The target is a type II toxin-antitoxin system toxin of the RelE/ParE family, from Runella. The site considered here is a mostly helical surface in the N-terminal half of the sequence shown, and the binder is a 63-residue minibinder.

Target sequence: MAFQIIYSPNSQEDIREILVYLLDKWGFEASHNFSEFLIDTVDMLVQQPYAGRKHELLSSVREFRVKPHYLVYYSVLEEQQIIHVLNIVDSRRKR

Starting binder: MKKISKKEVKEKLAEYRQIYIDARTKAKENGEDEEEYKKKVAKSTLAEAFLLAILLYRFEKDD

In silico complex, binder last:
């Protein structure tokens, strides 16, 4: 059974905000490229669920880079075969 | 929820790009500046379309 991707409500809002920002600042091609990079990243995570680095504070959370400077925070729900995408953040903006 | 292939996602993104270009062209024909056409092309609507394409792709790998 292959892993499935589930996007949390927070991660869906993160994606929406990134896409709006990119469309506003850099135009259609930037948002299109982000969409393709994210799709490529989740394809990789389905194949290698534990490829992401463990989060420093939250042991059940992993992070993986989306080109060029975004991070996907996700959990692997091994019993359910689910990769749960929790948040997507701009790694250059600390919060 | 309907699933779509990576090819179909890219086709949808290209379709949304054309809607954006058409809206920009109409804004210029009406004498509107670039900032006004951006408002008319609802950035949130285009972003929702990209988000939907991303979500649908992950449910369909074998179409």

All structures and binding changes come from computational prediction, not from laboratory measurement. Each variant makes one or more swaps in the incumbent, the best binder so far, and is compared with it. The first incumbent is the starting binder, which the model cannot place reliably on the target.

## Variant 1

If L13F is engineered into this binder, the target is predicted to find it a tighter partner. A defined pose emerges, with F13, in the binder's first helix, lying against target H32, S35 and E36. The broad ring probably covers this polar helix face better than leucine can. The swap is kept.

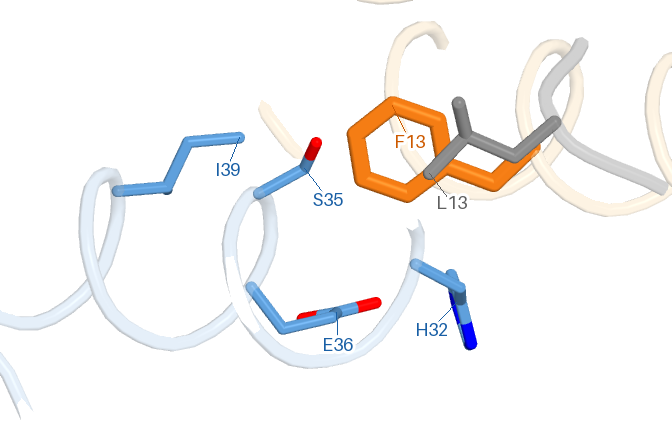
L13F beside target H32, S35, E36 and I39, with the old side chain gray, the new one orange and target residues blue. Only one of the repeated predictions is pictured each time, with dashes for its possible hydrogen bonds; the text counts only contacts that most of the models share.

## Variant 2

Provided F50M and F59P are present, the binder's hold is expected to tighten. In the third helix, M50 retains phenylalanine's contacts with target L19, F28, S31 and H32, but not S35. Loop position 59, previously without a stable contact, now meets target I5, V42 and V46, a nonpolar patch suited to proline. Both swaps are kept, though their contributions cannot be separated.

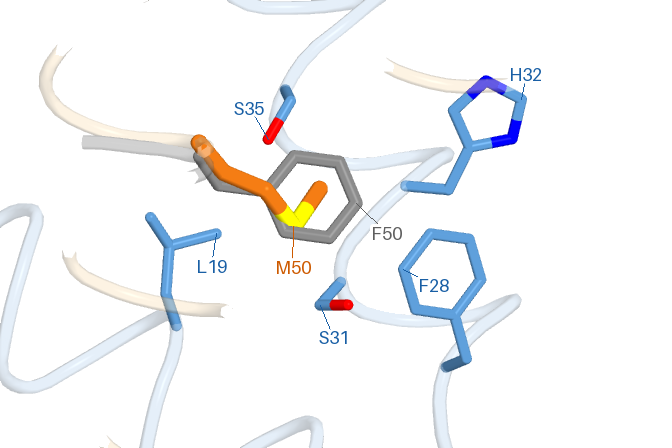
F50M with target L19, F28, S31, H32 and S35.

## Variant 3

The predicted effect of Y16N with D62N is roughly neutral for binding. N16 meets target F28 as tyrosine did, N62 only grazes target Q47, and binder R17 settles against target H32. The incumbent stays.

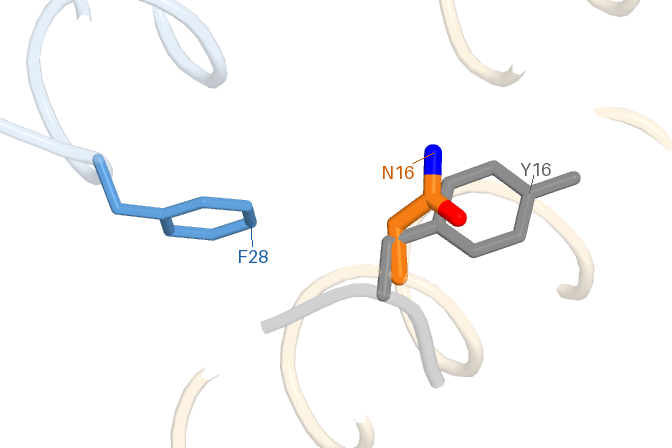
Y16N with target F28.

## Variant 4

If A49Y and E60K are introduced, the computed verdict for binding is improvement. Position 49 has no stable target contact before or after, and K60 merely brushes target D43 and Q47. Reversing the charge near that aspartate may help, but the contacts explain little. Both swaps are kept.

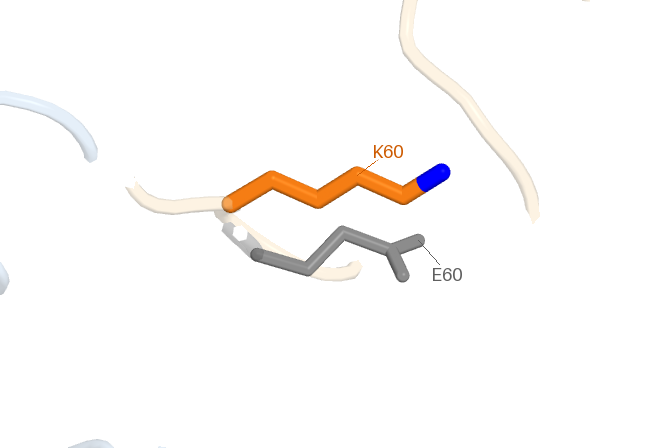
E60K, with no target residue close enough to be drawn.

## Variant 5

R17N is predicted to be strongly affinity-reducing. Arginine lies against target F28, forms a salt bridge with target E29 and hydrogen-bonds to target H32; asparagine keeps only the F28 contact. Binder K10 also loses its salt bridge to target E36. The position may need length, positive charge or both. The swap is rejected.

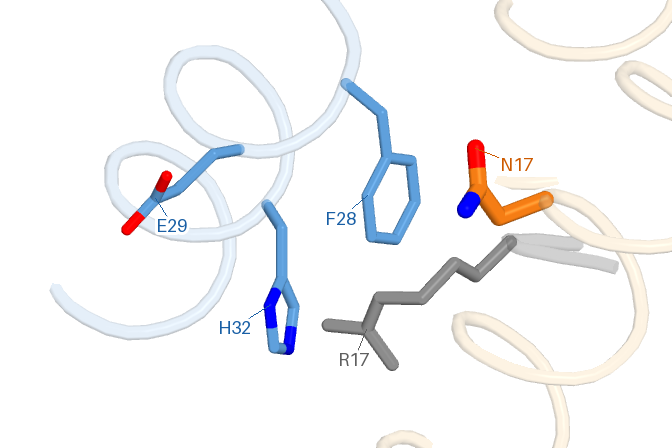
R17N with target F28, E29 and H32.

## Variant 6

With K43A, L46F and L55Y engineered in, the target is expected to find the binder a far looser partner. Previously, K43 lay against target L23 and formed a salt bridge with target D24, L46 grazed target L23, and L55 rested on target Y7 and Q12. The variant has no reliable pose, so lost charge pairing cannot be distinguished from crowding by the larger rings. All are rejected.

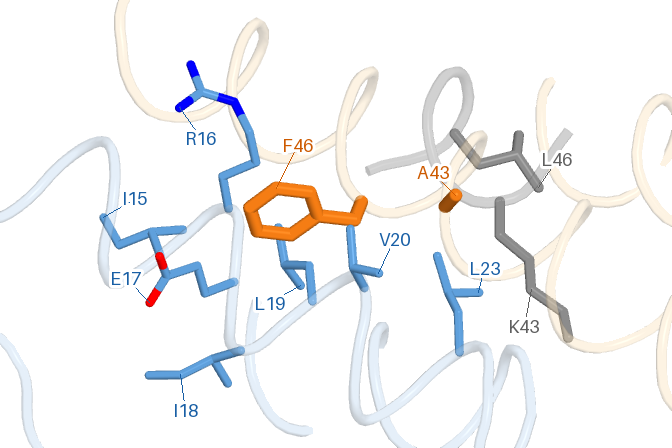
L46F and K43A laid onto the earlier design's pose, with target I15 through V20 and L23.

## Variant 7

Provided F13W, Y20N and L51K are present, the modelled hold loosens sharply. W13 loses phenylalanine's contact with target I39, although binder I54 picks that residue up. N20 gives up tyrosine's contact with target F28. K51 keeps leucine's partners, target I15 and R16, and adds Q12, but brings positive charge beside an arginine, a plausible cost. The incumbent stays.

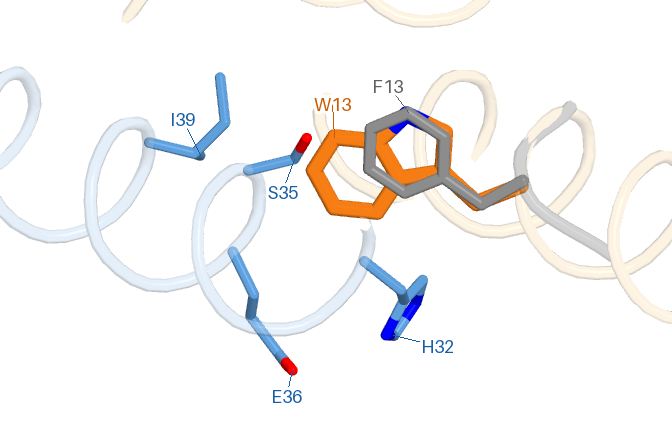
F13W with target H32, S35, E36 and I39.

## Variant 8

For Y16R with E48D, the predicted effect on binding is highly unfavorable. Binder position 16 loses target F28. The shorter D48 preserves the salt bridge to target R16 but no longer lies against it, and binder R17 loses its hydrogen bond to target H32. Reduced nonpolar contact may be responsible. Neither swap is kept.

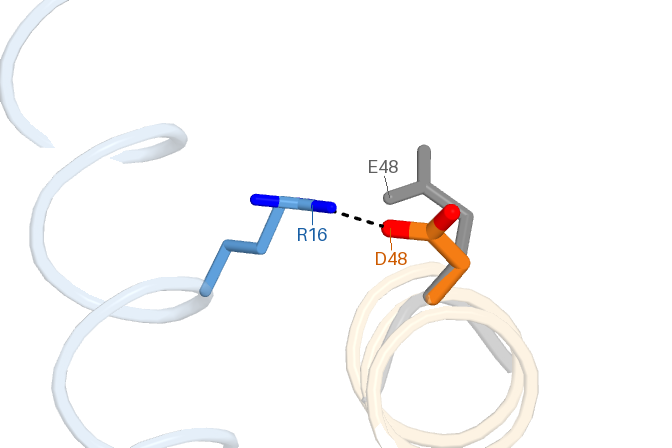
E48D with target R16.

## Variant 9

If M50G and L51Q are introduced, the computed verdict is severe impairment. G50 abandons target F28, S31 and H32 and only skims L19. Q51 keeps target I15 and hydrogen-bonds to the target's Q12 backbone, but loses target R16, as does the salt bridge from binder E48. The pair strips away nonpolar surface, and glycine may also destabilize the third helix. Both are rejected.

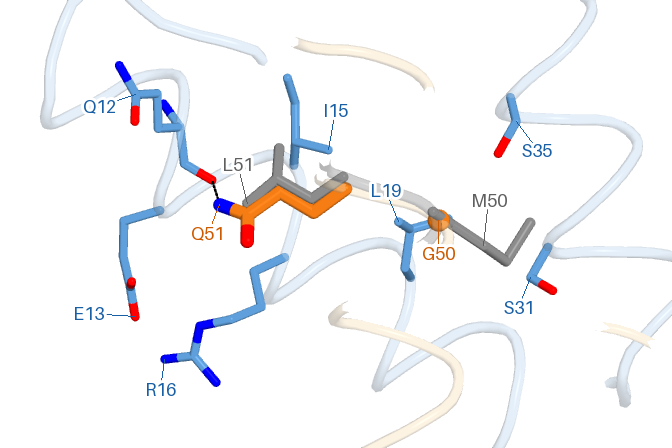
L51Q and M50G with target Q12, E13, I15, R16, L19, S31 and S35.

## Variant 10

Together, I4L, R17K and D33T are predicted to be affinity-enhancing. Positions 4 and 33 make no stable target contact before or after, while binder I54 gains target I15. Like asparagine earlier, K17 keeps target F28 but loses the bonds to E29 and H32. Those bonds therefore look dispensable here, and the length or charge that lysine shares with arginine may matter more. All three swaps are kept.

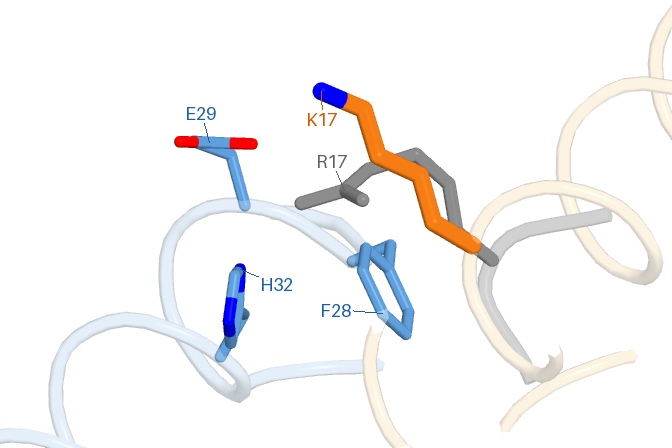
R17K with target F28, E29 and H32.

## Variant 11

If L55A and Y57M are engineered in, the target is predicted to find a much looser partner. A55 loses target Q12 and hardly reaches Y7. Tyrosine at 57 spans target I39, V42 and D43 and hydrogen-bonds to D43, whereas methionine, with no ring or hydroxyl, keeps only I39. Contacts gained elsewhere apparently do not compensate, and the incumbent stays.

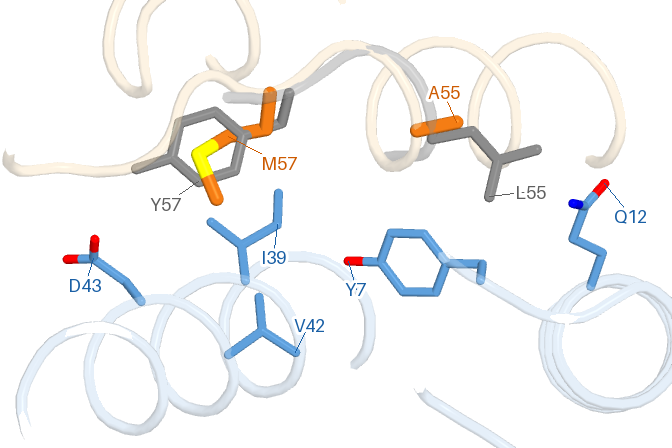
Y57M and L55A with target Y7, Q12, I39, V42 and D43.

## Variant 12

Provided K10V and F13Y are present, the hold is expected to loosen greatly. V10 cannot form lysine's salt bridge with target E36. Y13 stays against target H32 and S35 and hydrogen-bonds to S35, but loses E36 and I39. Contacts along the binder's second helix also shift, and either swap could be responsible. Both are rejected.

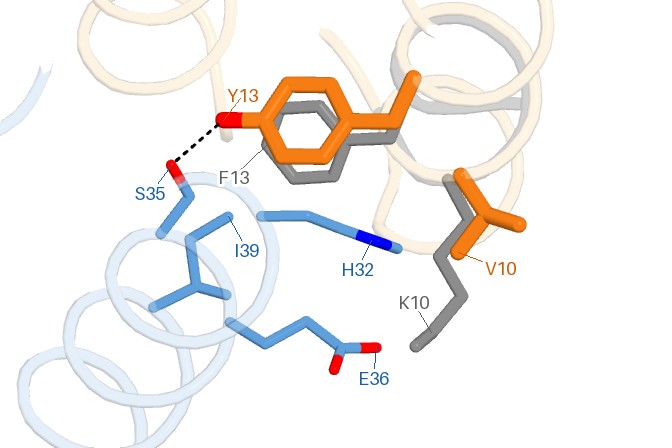
F13Y and K10V with target H32, S35, E36 and I39.

## Variant 13

The predicted effect of R58D is about neutral. Arginine only grazes target Q4 and aspartate has no stable partner, consistent with a peripheral loop position that tolerates either charge. Binder K60 gains target A2, while binder F13 and P59 lose target I39 and I5, respectively. The incumbent stays.

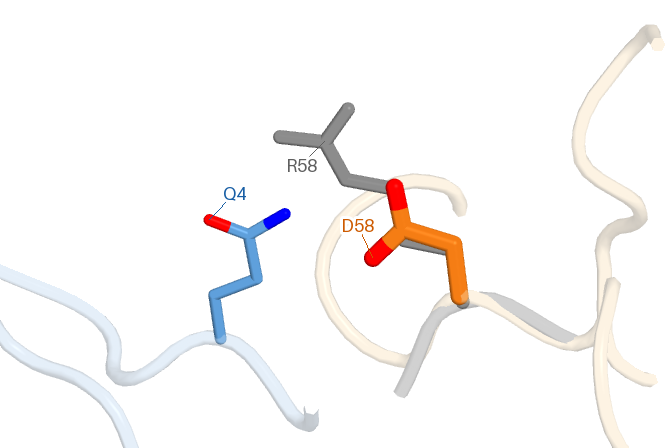
R58D with target Q4.

## Variant 14

If F13W, M50F and K61E are introduced, the computed verdict is major impairment. W13 retains target H32, S35, E36 and I39; F50 keeps methionine's partners and adds target S35; and E61 meets target A2 as lysine did. The contacts do not explain the decline, although larger rings could strain the fit. All are rejected.

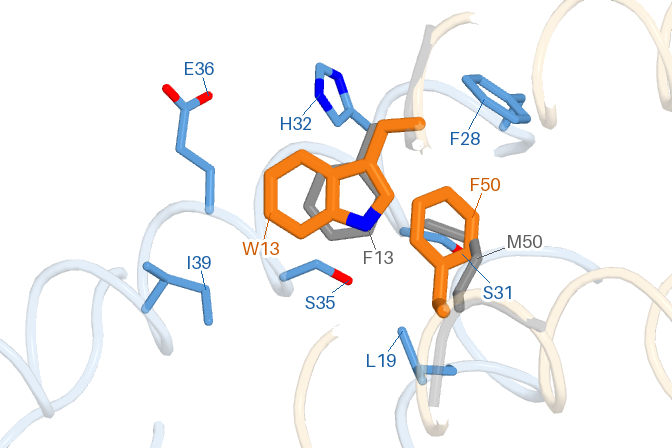
M50F and F13W with target L19, F28, S31, H32, S35, E36 and I39.

## Variant 15

On its own, Y16N is predicted to be affinity-reducing. Tyrosine rests against target F28, which asparagine now scarcely reaches, suggesting that the ring contact is useful. The same swap accompanied a neutral result in variant 3, so its cost may depend on the surrounding sequence. It is rejected.

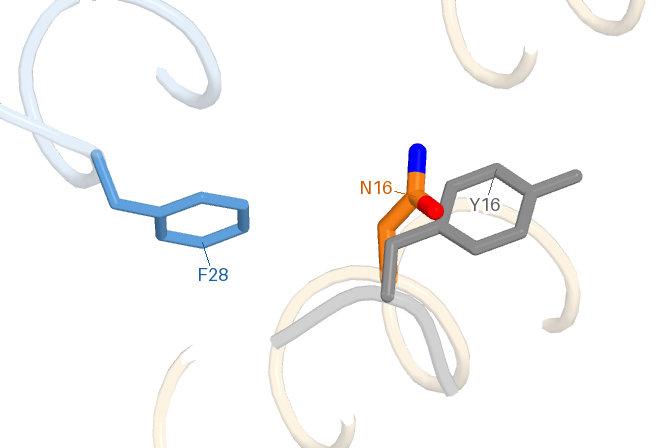
Y16N with target F28.

## Variant 16

With A53T and R58D engineered in, the target is expected to find the binder a tighter partner. Since R58D alone is neutral in the same incumbent, the comparison points to A53T, at least alongside D58. Yet position 53 has no stable target contact before or after, so its effect is presumably indirect. Binder K60 gains target A2 and Q4, while some helix contacts lapse. Both swaps are kept.

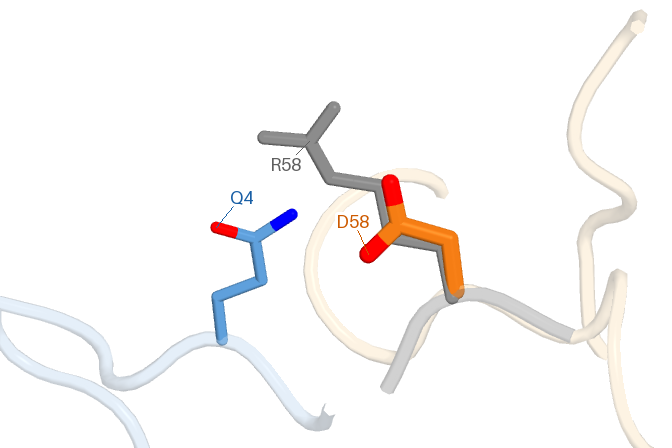
R58D with target Q4.

## Variant 17

Provided K6G and A42L are present, the modelled hold loosens. Glycine removes lysine's salt bridges to target D40 and D43. Alanine at 42 sits against target L23 and D24, but leucine makes no stable contact, and binder K38 loses its hydrogen bond to the target's K25 backbone. The bulkier side chain may push the second helix away. Neither swap is kept.

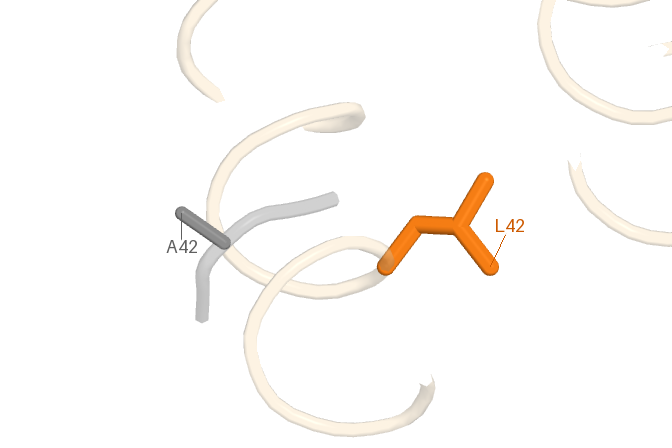
A42L with the old binder laid onto the new pose, and no target residue close enough to be drawn.

## Variant 18

For K6I, Y20W and K60E, the predicted effect is strongly unfavorable. I6 trades the salt bridges to target D40 and D43 for contact with I39. W20 still meets target F28, while E60 loses target Q4 but keeps A2 and hydrogen-bonds to its backbone. Removing positive charge near the target's aspartates is a plausible cause, though no swap is isolated. The incumbent stays.

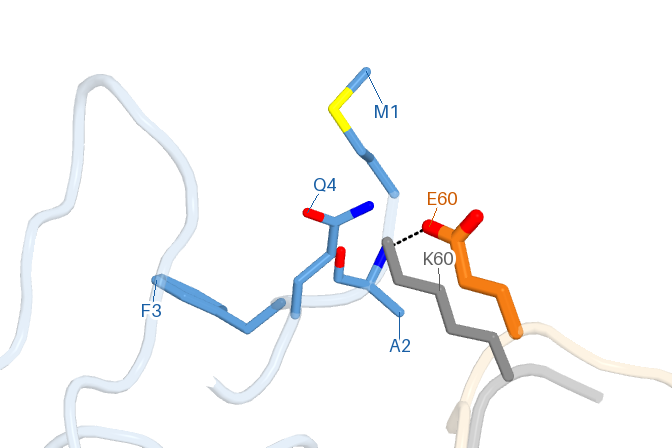
K60E with target M1, A2, F3 and Q4.

## Variant 19

If K28I and K60F are introduced, the computed verdict is improvement. Position 28 has no stable target contact in either form. F60 keeps target A2 and exchanges Q4 for V46, plausibly extending the nonpolar contact begun by binder P59. The credit cannot be divided, and both swaps are kept.

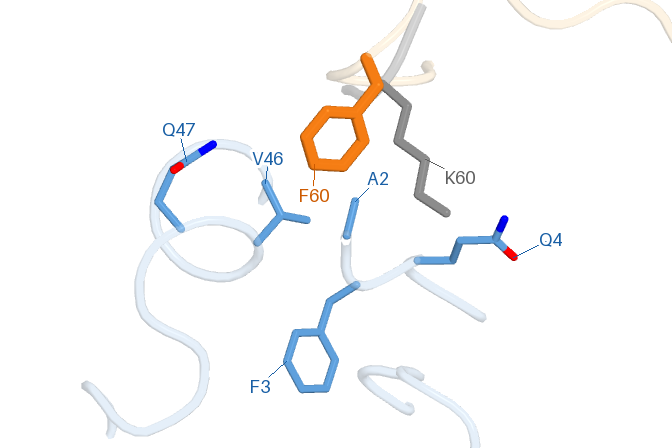
K60F with target A2, F3, Q4, V46 and Q47.

## The resulting binder

Variant 19 is the best design overall, with a confidently modelled interface and far better predicted binding than the start. Its net swaps are I4L, L13F, R17K, K28I, D33T, A49Y, F50M, A53T, R58D, F59P and E60F.

Final binder: MKKLSKKEVKEKFAEYKQIYIDARTKAIENGETEEEYKKKVAKSTLAEYMLLTILLYDPFKDD

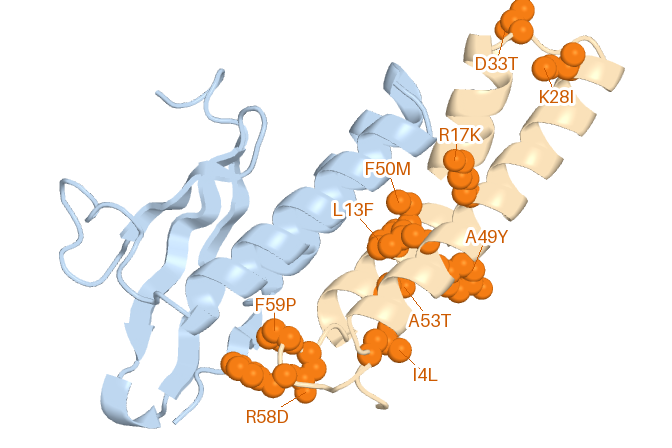
The whole final complex, with the target pale blue, the binder pale orange and side chains that differ from the start as orange spheres.

## What the target wants

The predictions favor broad nonpolar coverage of the target's helices. In the binder's first helix, that means phenylalanine at 13 against target H32 and S35, with aromatic residues at 16 and 20 and a long, positive side chain at 17 around target F28. In the third helix, M50 covers target L19, F28 and S31, L51 covers I15 and R16, I54 covers S35 and L38, and L55 covers Y7 and Q12. The following loop extends this surface, with Y57 against target I39 and V42 and hydrogen-bonded to D43, and P59 and F60 against target V46.

At the edges, the predictions favor lysine at 6 facing target D40 and D43, K38 reaching the target's K25 backbone, and a small residue at 42 beside target L23 and D24. They disfavor asparagine at 17 and, in the later background, at 16. On the less direct evidence of combined swaps, they also argue against rings larger than phenylalanine at 13, stripping down or polarizing 50 and 51, shrinking 55, replacing Y57, and removing the positive charge at 6.